The target was a hemerythrin HHE cation-binding protein from an unclassified Sulfurimonas, or possibly one domain of it. The site was a largely helical surface with both hydrophobic and charged side chains, and the binder was a 76-residue minibinder that met it with two helices and nearby loops.

Target sequence: MSNIKEFLTNDHRECDETFAQMEDAVANNNDEVLLKFEKFYDDLNNHFSMEEIVLFQALAQVSDIKNNPAKLMEMEHEQMRELLSKMRNALEQKDKDRFFSASETLMILMQQHNMKEEQILYTLAQQHLEDDAEHLISRMRSVVY

Starting binder: QLNKFMTFEEALKKLKELNKERKKQFKEFLKFVNGDDDDDDDDDDDDDDIDIDEMEDAFRKYRKYKKGRPIRLYRQ

In silico complex, binder last:
């Protein structure tokens, strides 16, 4: 992994995969649905933590106070965390209608969020943090482990 | 091509433009799902986020409607 954009974009694709596996398990009444949900939940929260603890702080150190695009991404992370909580509650209550309402909302938010990060935020980070990229990627990996 | 250097100001401007377009598309979806023609002419608030609860409720309504007939949710 030689750059920030590739590292985080690949992690988005892994979250997309676990999301799809979770939705398939719920739709088919698979007895592994809770396991699949928890895997997606952990993947997405770990992704948010890597960004919030490492990437967004590094961007804030080199950005203008008035021009910090990472703040918009942090706000969207909180929206998605709220949806994860609603999905978990729906599974506990065996309420598939509420589960899919929250998960369809999350899917749309996540796709738009990921596109903005991949096209704009990660490009910005790649350009402005290139000299620190290996160190930042190492720190992000350490957040998860 | 698309490899030009991006400033923080340009990045923020691009993100805000995308958020504005997303909000417009969601407002159109709400009108479709709710069957409303009334307007929502409060579109001078660039900083408003989409209401998560409203979005969930719209998808619940869409799912009930979809059982009876197909609906396209988003335009590209």
């Amino acid at each position: 992994m030689s750059n920030i954009k590739e590292f985080l974009t690949n992690d988005h694709r892994e979250c997309d995969e676990t999301f799809a596996q979770m939705e398939d398990a719920v739709a088919n009444n698979n007895d592994e649905v809770l396991l699949k949900f928890e895997k997606f939940y952990d993947d997405l929260n770990n992704h948010f933590s890597m960004e919030e603890i490492v990437l967004f702080q590094a961007l804030a150190q080199v950005s203008d106070i008035k021009n910090n695009p990472a703040k918009l991404m942090e706000m969207e992370h909180e929206q998605m965390r709220e949806l994860l909580s609603k999905m978990r509650n729906a599974l506990e209550q065996k309420d598939k209608d509420r589960f899919f309402s929250a998960s369809e909302t999350l899917m749309i938010l996540m796709q738009q969020h990921n596109m903005k990060e991949e096209q704009i935020l990660y490009t910005l980070a790649q350009q402005h943090l290139e000299d620190d990229a290996e160190h930042l990627i190492s720190r992000m990996r350490s957040v998860v482990y | 091509q698309l490899n030009k250097f991006m400033t923080f100001e340009e990045a923020l401007k691009k993100l805000k433009e995308l958020n504005k377009e997303r909000k417009k598309q969601f407002k159109e979806f709400l009108k479709f799902v709710n069957g409303d023609d009334d307007d929502d002419d409060d579109d001078d608030d660039d900083d408003d986020d989409i209401d998560i609860d409203e979005m969930e409720d719209a998808f619940r309504k869409y799912r009930k409607y979809k059982k009876g007939r197909p609906i396209r949710l988003y335009r590209q």

All structures were modeled, so every effect on binding is a prediction rather than a measurement. Each mutant was compared with the parent sequence, the best design up to that point. Substituted positions belong to the binder, and the residues they touched belong to the target.

## Mutant 1

The substitution was D to L at position 49, where a loop aspartate had only grazed the target's M75 and Q79. Predicted affinity went up. Leucine packed against both residues, and the binder's I50 reached the target's L109. A nonpolar side chain probably suited the methionine better than a carboxylate, which is costly to bury. This mutant became the parent sequence.

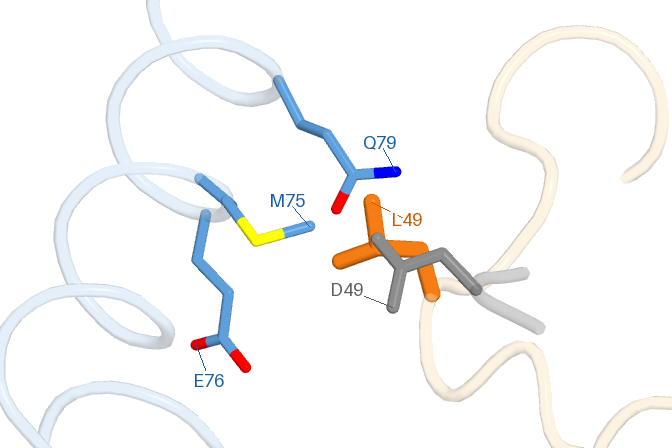
D to L at position 49 beside target M75, E76 and Q79, with the old side chain gray, the new one orange and target residues blue. Each close-up shows one of several predicted models, with close polar atoms joined by dashes; some don't hold up in repeat predictions, and the text doesn't count them.

## Mutant 2

This mutant combined F to I at position 8, A to M at 11 and Q to M at 76. In the first helix, F8 had lain against target L59, V62, S63, N67, P69, L124 and H128, and A11 against L124. Q76 had no stable partner.

The mutant was classed as strongly affinity-reducing in the prediction and was discarded. I8 lost L59, V62 and H128, while M11 added P69, I120 and L121, and M76 remained unengaged. The shorter, branched isoleucine may have underfilled the pocket, or methionine may have crowded it.

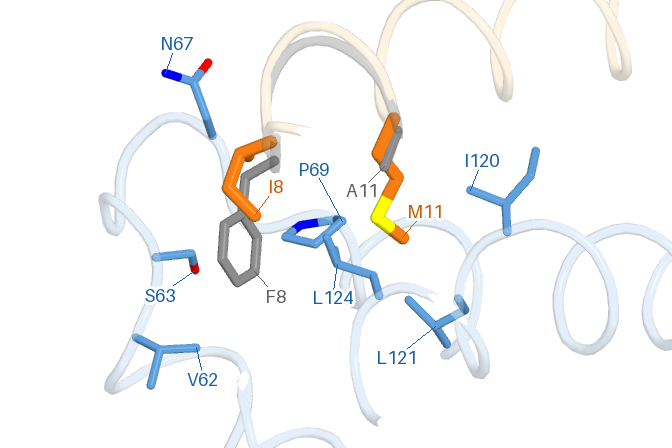
F to I at position 8 and A to M at 11, with target V62, S63, N67, P69, I120, L121 and L124.

## Mutant 3

The substitutions were L to M at position 15, N to S at 19 and R to D at 22. L15 had touched target P69, L72, M73, K116 and I120, N19 had hydrogen-bonded to K116, and R22 had rested on Q112.

The computed effect on binding was essentially null, so the parent sequence stayed. M15 added L121, S19 kept the hydrogen bond, and D22 formed a salt bridge with K116. Lost packing by the binder's F8 and L12 may have offset the additions.

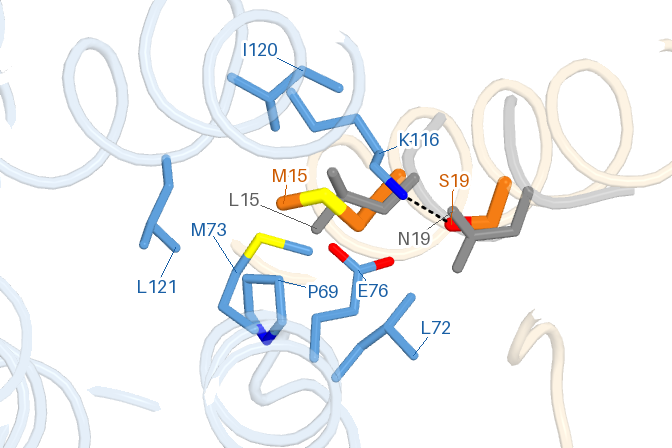
L to M at position 15 and N to S at 19, with target P69, L72, M73, K116, I120 and L121.

## Mutant 4

Here the substitutions were F to M at position 8, R to E at 63 and L to Y at 73. F8 had filled the pocket around target V62 and L124. R63 had formed salt bridges with D97 and E104 and hydrogen bonds to D97 and S101, while L73 had brushed I108.

This variant was predicted to bind about as tightly as the parent sequence and was not kept. M8 retained all of phenylalanine's partners except L59, perhaps because a long, flexible side chain could follow the pocket. Neither E63 nor Y73 held a contact, suggesting that the arginine's polar network contributed little overall.

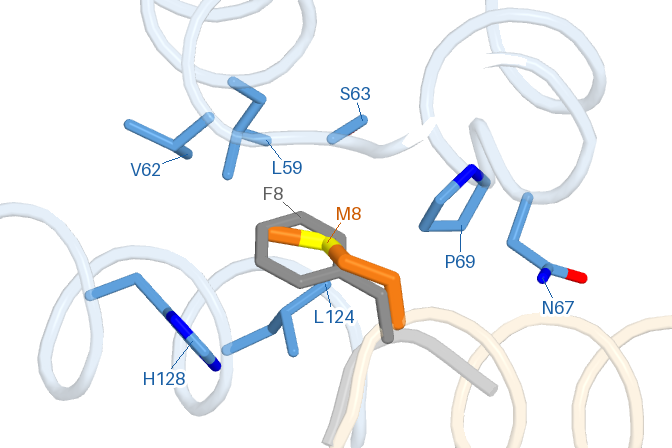
F to M at position 8, with target L59, V62, S63, N67, P69, L124 and H128.

## Mutant 5

This mutant carried F to P at position 5, N to S at 19 and R to A at 60. F5 had leaned on target Q127 and H128, N19 had bonded to K116, and R60 had paired with D97 near the like-charged R98.

In silico, affinity was about unchanged, and the parent sequence remained. P5 kept only Q127, S19 preserved the hydrogen bond, and A60 scarcely reached S101. Removing the arginine may have traded an attraction for relief from a repulsion.

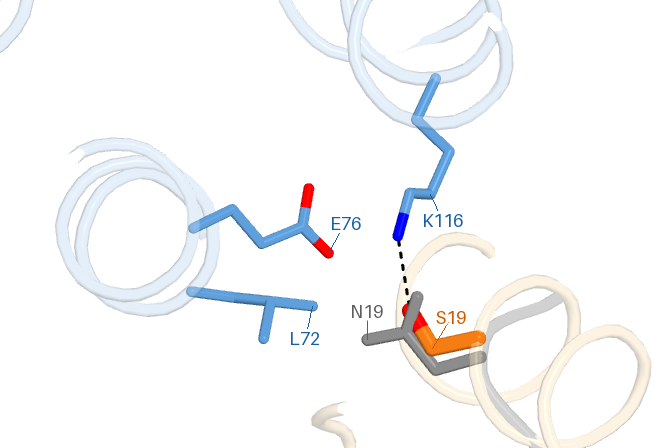
N to S at position 19, with target L72, E76 and K116.

## Mutant 6

The substitutions were L to V at position 15, E to W at 56 and R to S at 63. L15 had covered the patch around target P69 and I120, and R63 had paired with D97 and E104. E56, in the second helix, had packed on L83, K86, S101, A102 and T105 and formed a salt bridge with K86.

Predicted affinity stayed about the same, and nothing was carried forward. V15 kept only L72 and I120, and S63 made glancing contact. W56 lay against K86, R98, S101 and A102 and hydrogen-bonded to the R98 backbone, possibly compensating for the lost salt bridge.

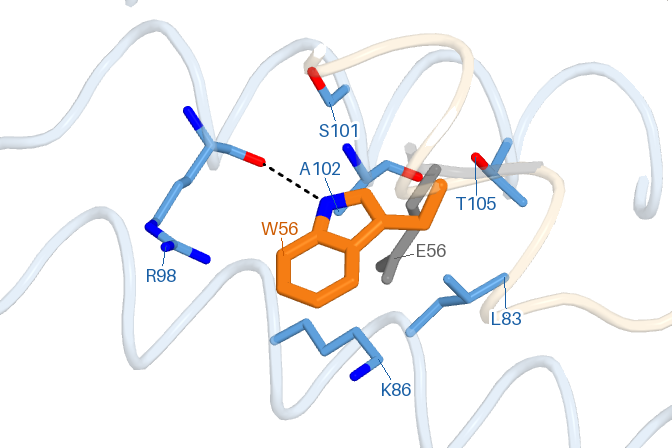
E to W at position 56, with target L83, K86, R98, S101, A102 and T105.

## Mutant 7

The substitution was P to V at position 70, a loop site with no lasting target contact. It was classed as affinity-neutral in the model and set aside. Valine touched the target's E104, and the binder's R69 paired with target E23, but such peripheral contacts probably added little.

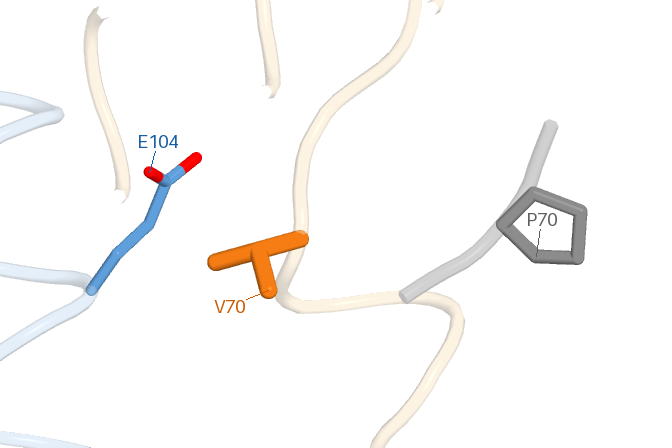
P to V at position 70 beside target E104, with the old binder overlaid on the new pose.

## Mutant 8

F to P at position 5 came alone, replacing the ring that lay on target Q127 and H128. Its predicted effect was negligible, and the parent sequence stayed. Proline kept Q127 but lost H128, so the aromatic contact appeared dispensable.

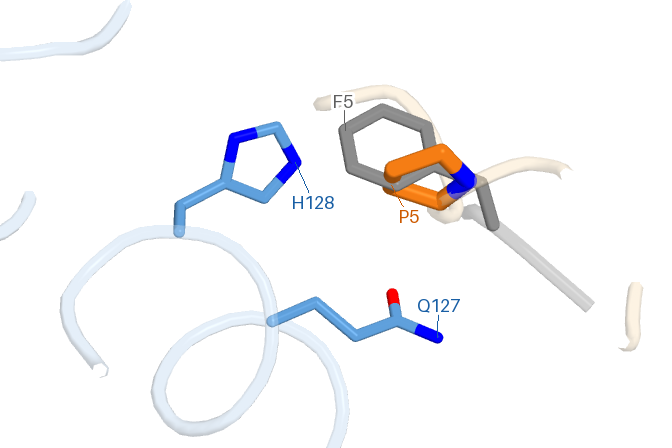
F to P at position 5, with target Q127 and H128.

## Mutant 9

R to D at position 22 reversed the charge of a residue resting on target Q112. The variant was expected to bind about as tightly as the parent sequence and was not retained. Aspartate kept Q112 and gained a salt bridge with K116, whose benefit may have been canceled by the cost of shedding water.

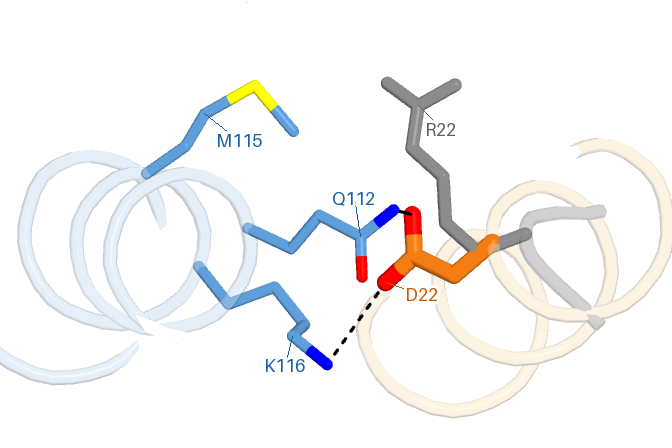
R to D at position 22, with target Q112, M115 and K116.

## Mutant 10

This mutant combined L to I at position 15, L to M at 18 and R to N at 22. L15 had touched target P69, L72, M73, K116 and I120, L18 had touched K116, and R22 had touched Q112.

In silico, affinity rose, and all three substitutions entered the parent sequence. I15 kept only P69 and I120, M18 added M115, and N22 stayed on Q112. The binder's D48 and F59 also gained target L72 and I108, respectively. Methionine's reach may have helped, but no substitution could be credited alone.

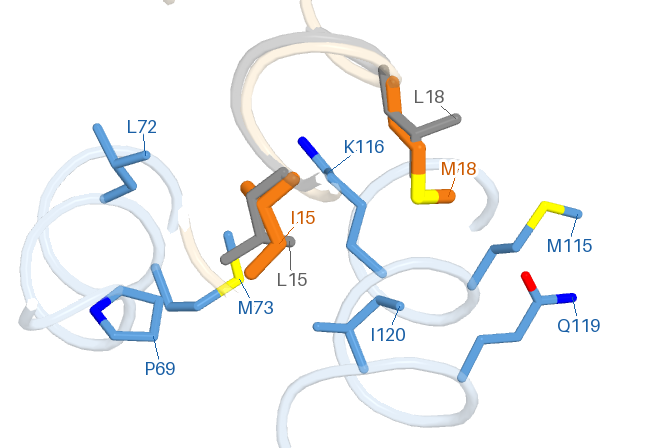
L to I at position 15 and L to M at 18, with target P69, L72, M73, M115, K116, Q119 and I120.

## Mutant 11

The substitutions were F to P at position 5, P to V at 70 and I to R at 71. Of these loop residues, only F5 had steadily touched the target, at Q127 and H128. Predicted affinity held about level, and the mutant was dropped. P5 kept Q127, V70 found no partner, and R71 skimmed E104 and M107, probably too lightly to matter.

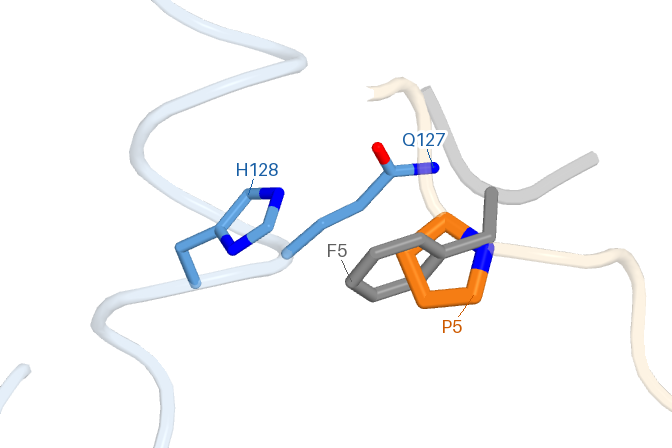
F to P at position 5, with target Q127 and H128.

## Mutant 12

F to M at position 5 replaced the ring beside target Q127 and H128. The predicted classification was affinity-neutral, leaving the parent sequence in place. Methionine kept both contacts, again suggesting that this position did not need an aromatic residue.

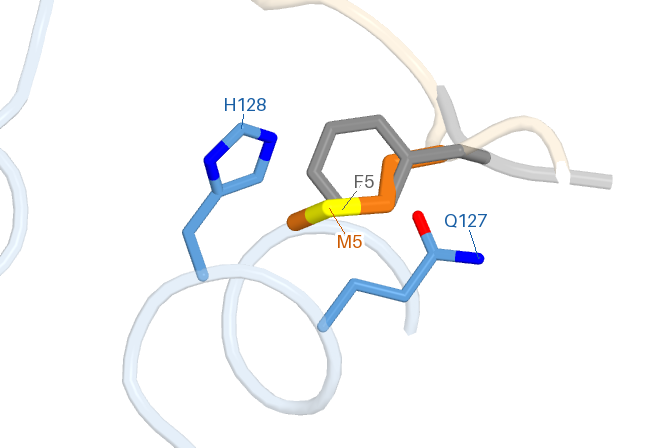
F to M at position 5, with target Q127 and H128.

## Mutant 13

This mutant carried I to T at position 15, I to V at 52 and E to R at 56. I15 had touched target P69 and I120, and I52 had packed on Q79, E82, L83 and T105. E56 had lain on L83, A102 and T105 while pairing with K86.

The computed effect on binding was unfavorable, and the mutant was rejected. T15 touched only L72, V52 kept only Q79, and R56 put a positive charge beside K86. Thinner hydrophobic packing and charge repulsion were both plausible causes.

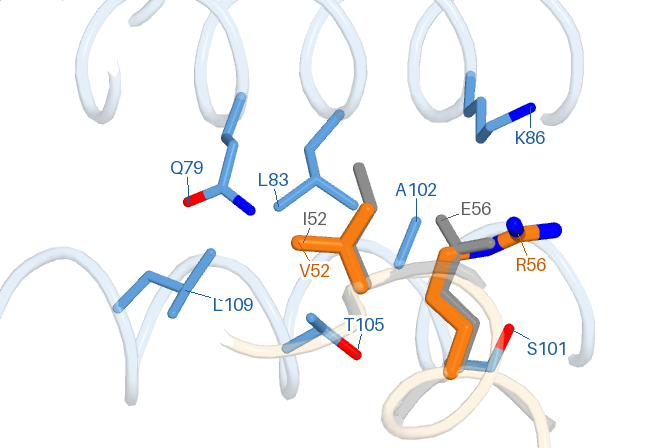
E to R at position 56 and I to V at 52, with target Q79, L83, K86, S101, A102, T105 and L109.

## Mutant 14

The substitutions were K to A at position 4, E to P at 56 and R to F at 60. The K4 backbone had hydrogen-bonded to target Q127, while E56 and R60 had formed salt bridges with K86 and D97, respectively.

The variant was predicted to bind less tightly than the parent sequence, which was retained. A4 kept the backbone bond, and F60 packed on D97 and R98. P56 lost L83 and K86 and may have strained the helix, making it a likely but unproven cause.

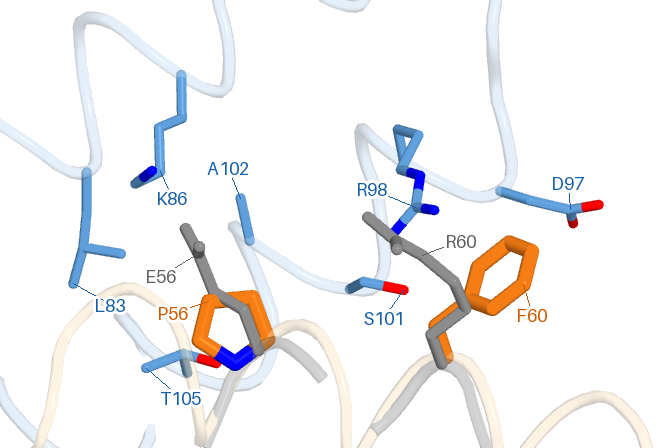
E to P at position 56 and R to F at 60, with target L83, K86, D97, R98, S101, A102 and T105.

## Mutant 15

R to A at position 60 replaced a side chain that had packed and paired with target D97. In silico, affinity was essentially unaltered, and the parent sequence stayed. Alanine only grazed S101, suggesting that the salt bridge had been worth little.

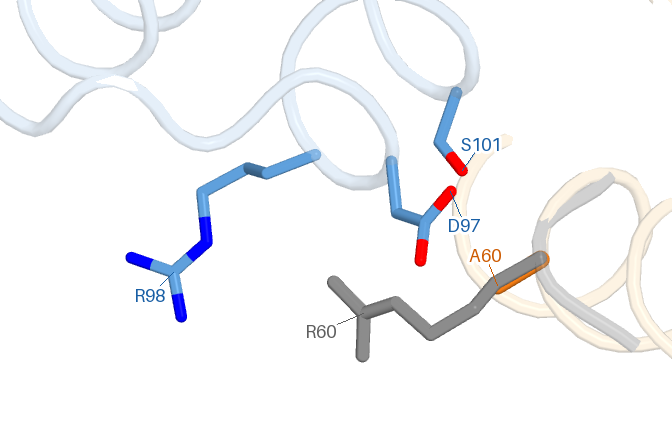
R to A at position 60, with target D97, R98 and S101.

## Mutant 16

This mutant combined L to I at position 49, I to G at 52 and E to G at 56. L49 had covered target M75 and Q79, while I52 and E56 had shared L83 and T105, with E56 also pairing with K86.

Predicted affinity went down, and the mutant was discarded. I49 kept only M75, G52 made faint contact, and G56 offered just backbone hydrogen bonds to S101 and T105. The glycines probably removed useful packing and loosened the helix, though their effects were not separated.

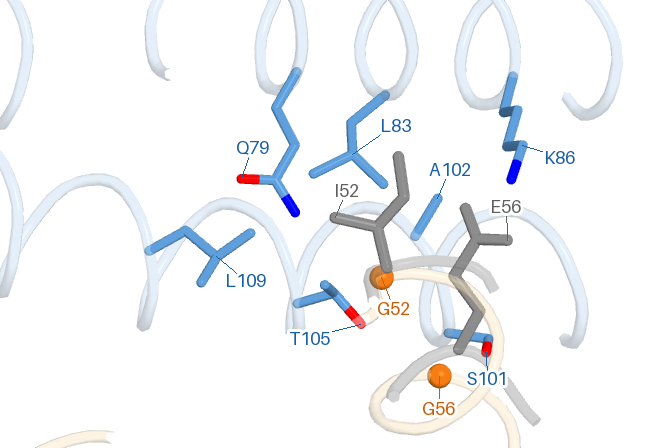
E to G at position 56 and I to G at 52, with target Q79, L83, K86, S101, A102, T105 and L109.

## What the predictions favored

The best design overall was mutant 10, with a confidently modeled interface and better predicted binding than the start. It carried D to L at position 49, L to I at 15, L to M at 18 and R to N at 22.

Final binder: QLNKFMTFEEALKKIKEMNKENKKQFKEFLKFVNGDDDDDDDDDDDDDLIDIDEMEDAFRKYRKYKKGRPIRLYRQ

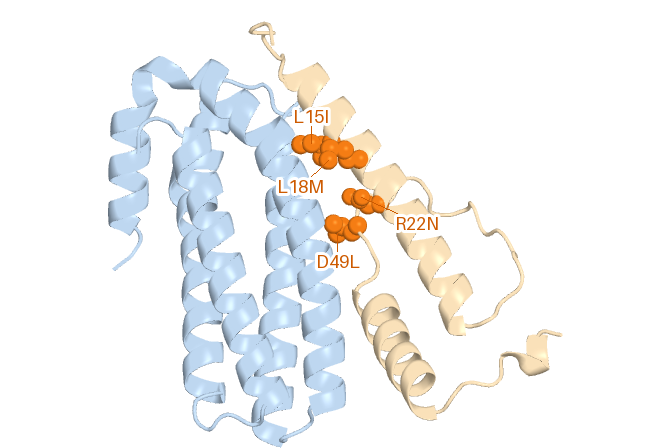
The final complex, with the target pale blue, the binder pale orange and side chains differing from the start as orange spheres.

The predictions favored hydrophobic packing over added salt bridges. The clearest gain came from leucine at binder position 49, against target M75 and Q79. In the first helix, they favored phenylalanine or methionine at 8 for the pocket around target V62 and L124, and a nonpolar residue at 15 against target I120. I15, M18 and N22 were favored as a group.

In the second helix, the predictions favored isoleucine at 52 and glutamate at 56, over target L83 and T105 and beside K86, although tryptophan at 56 was tolerated in combination. Binder positions 5, 60, 63 and 70 appeared permissive.

The choices to avoid, each seen only in combination, were isoleucine at 8 with methionine at 11, threonine at 15, smaller residues at 52, and arginine, proline or glycine at 56.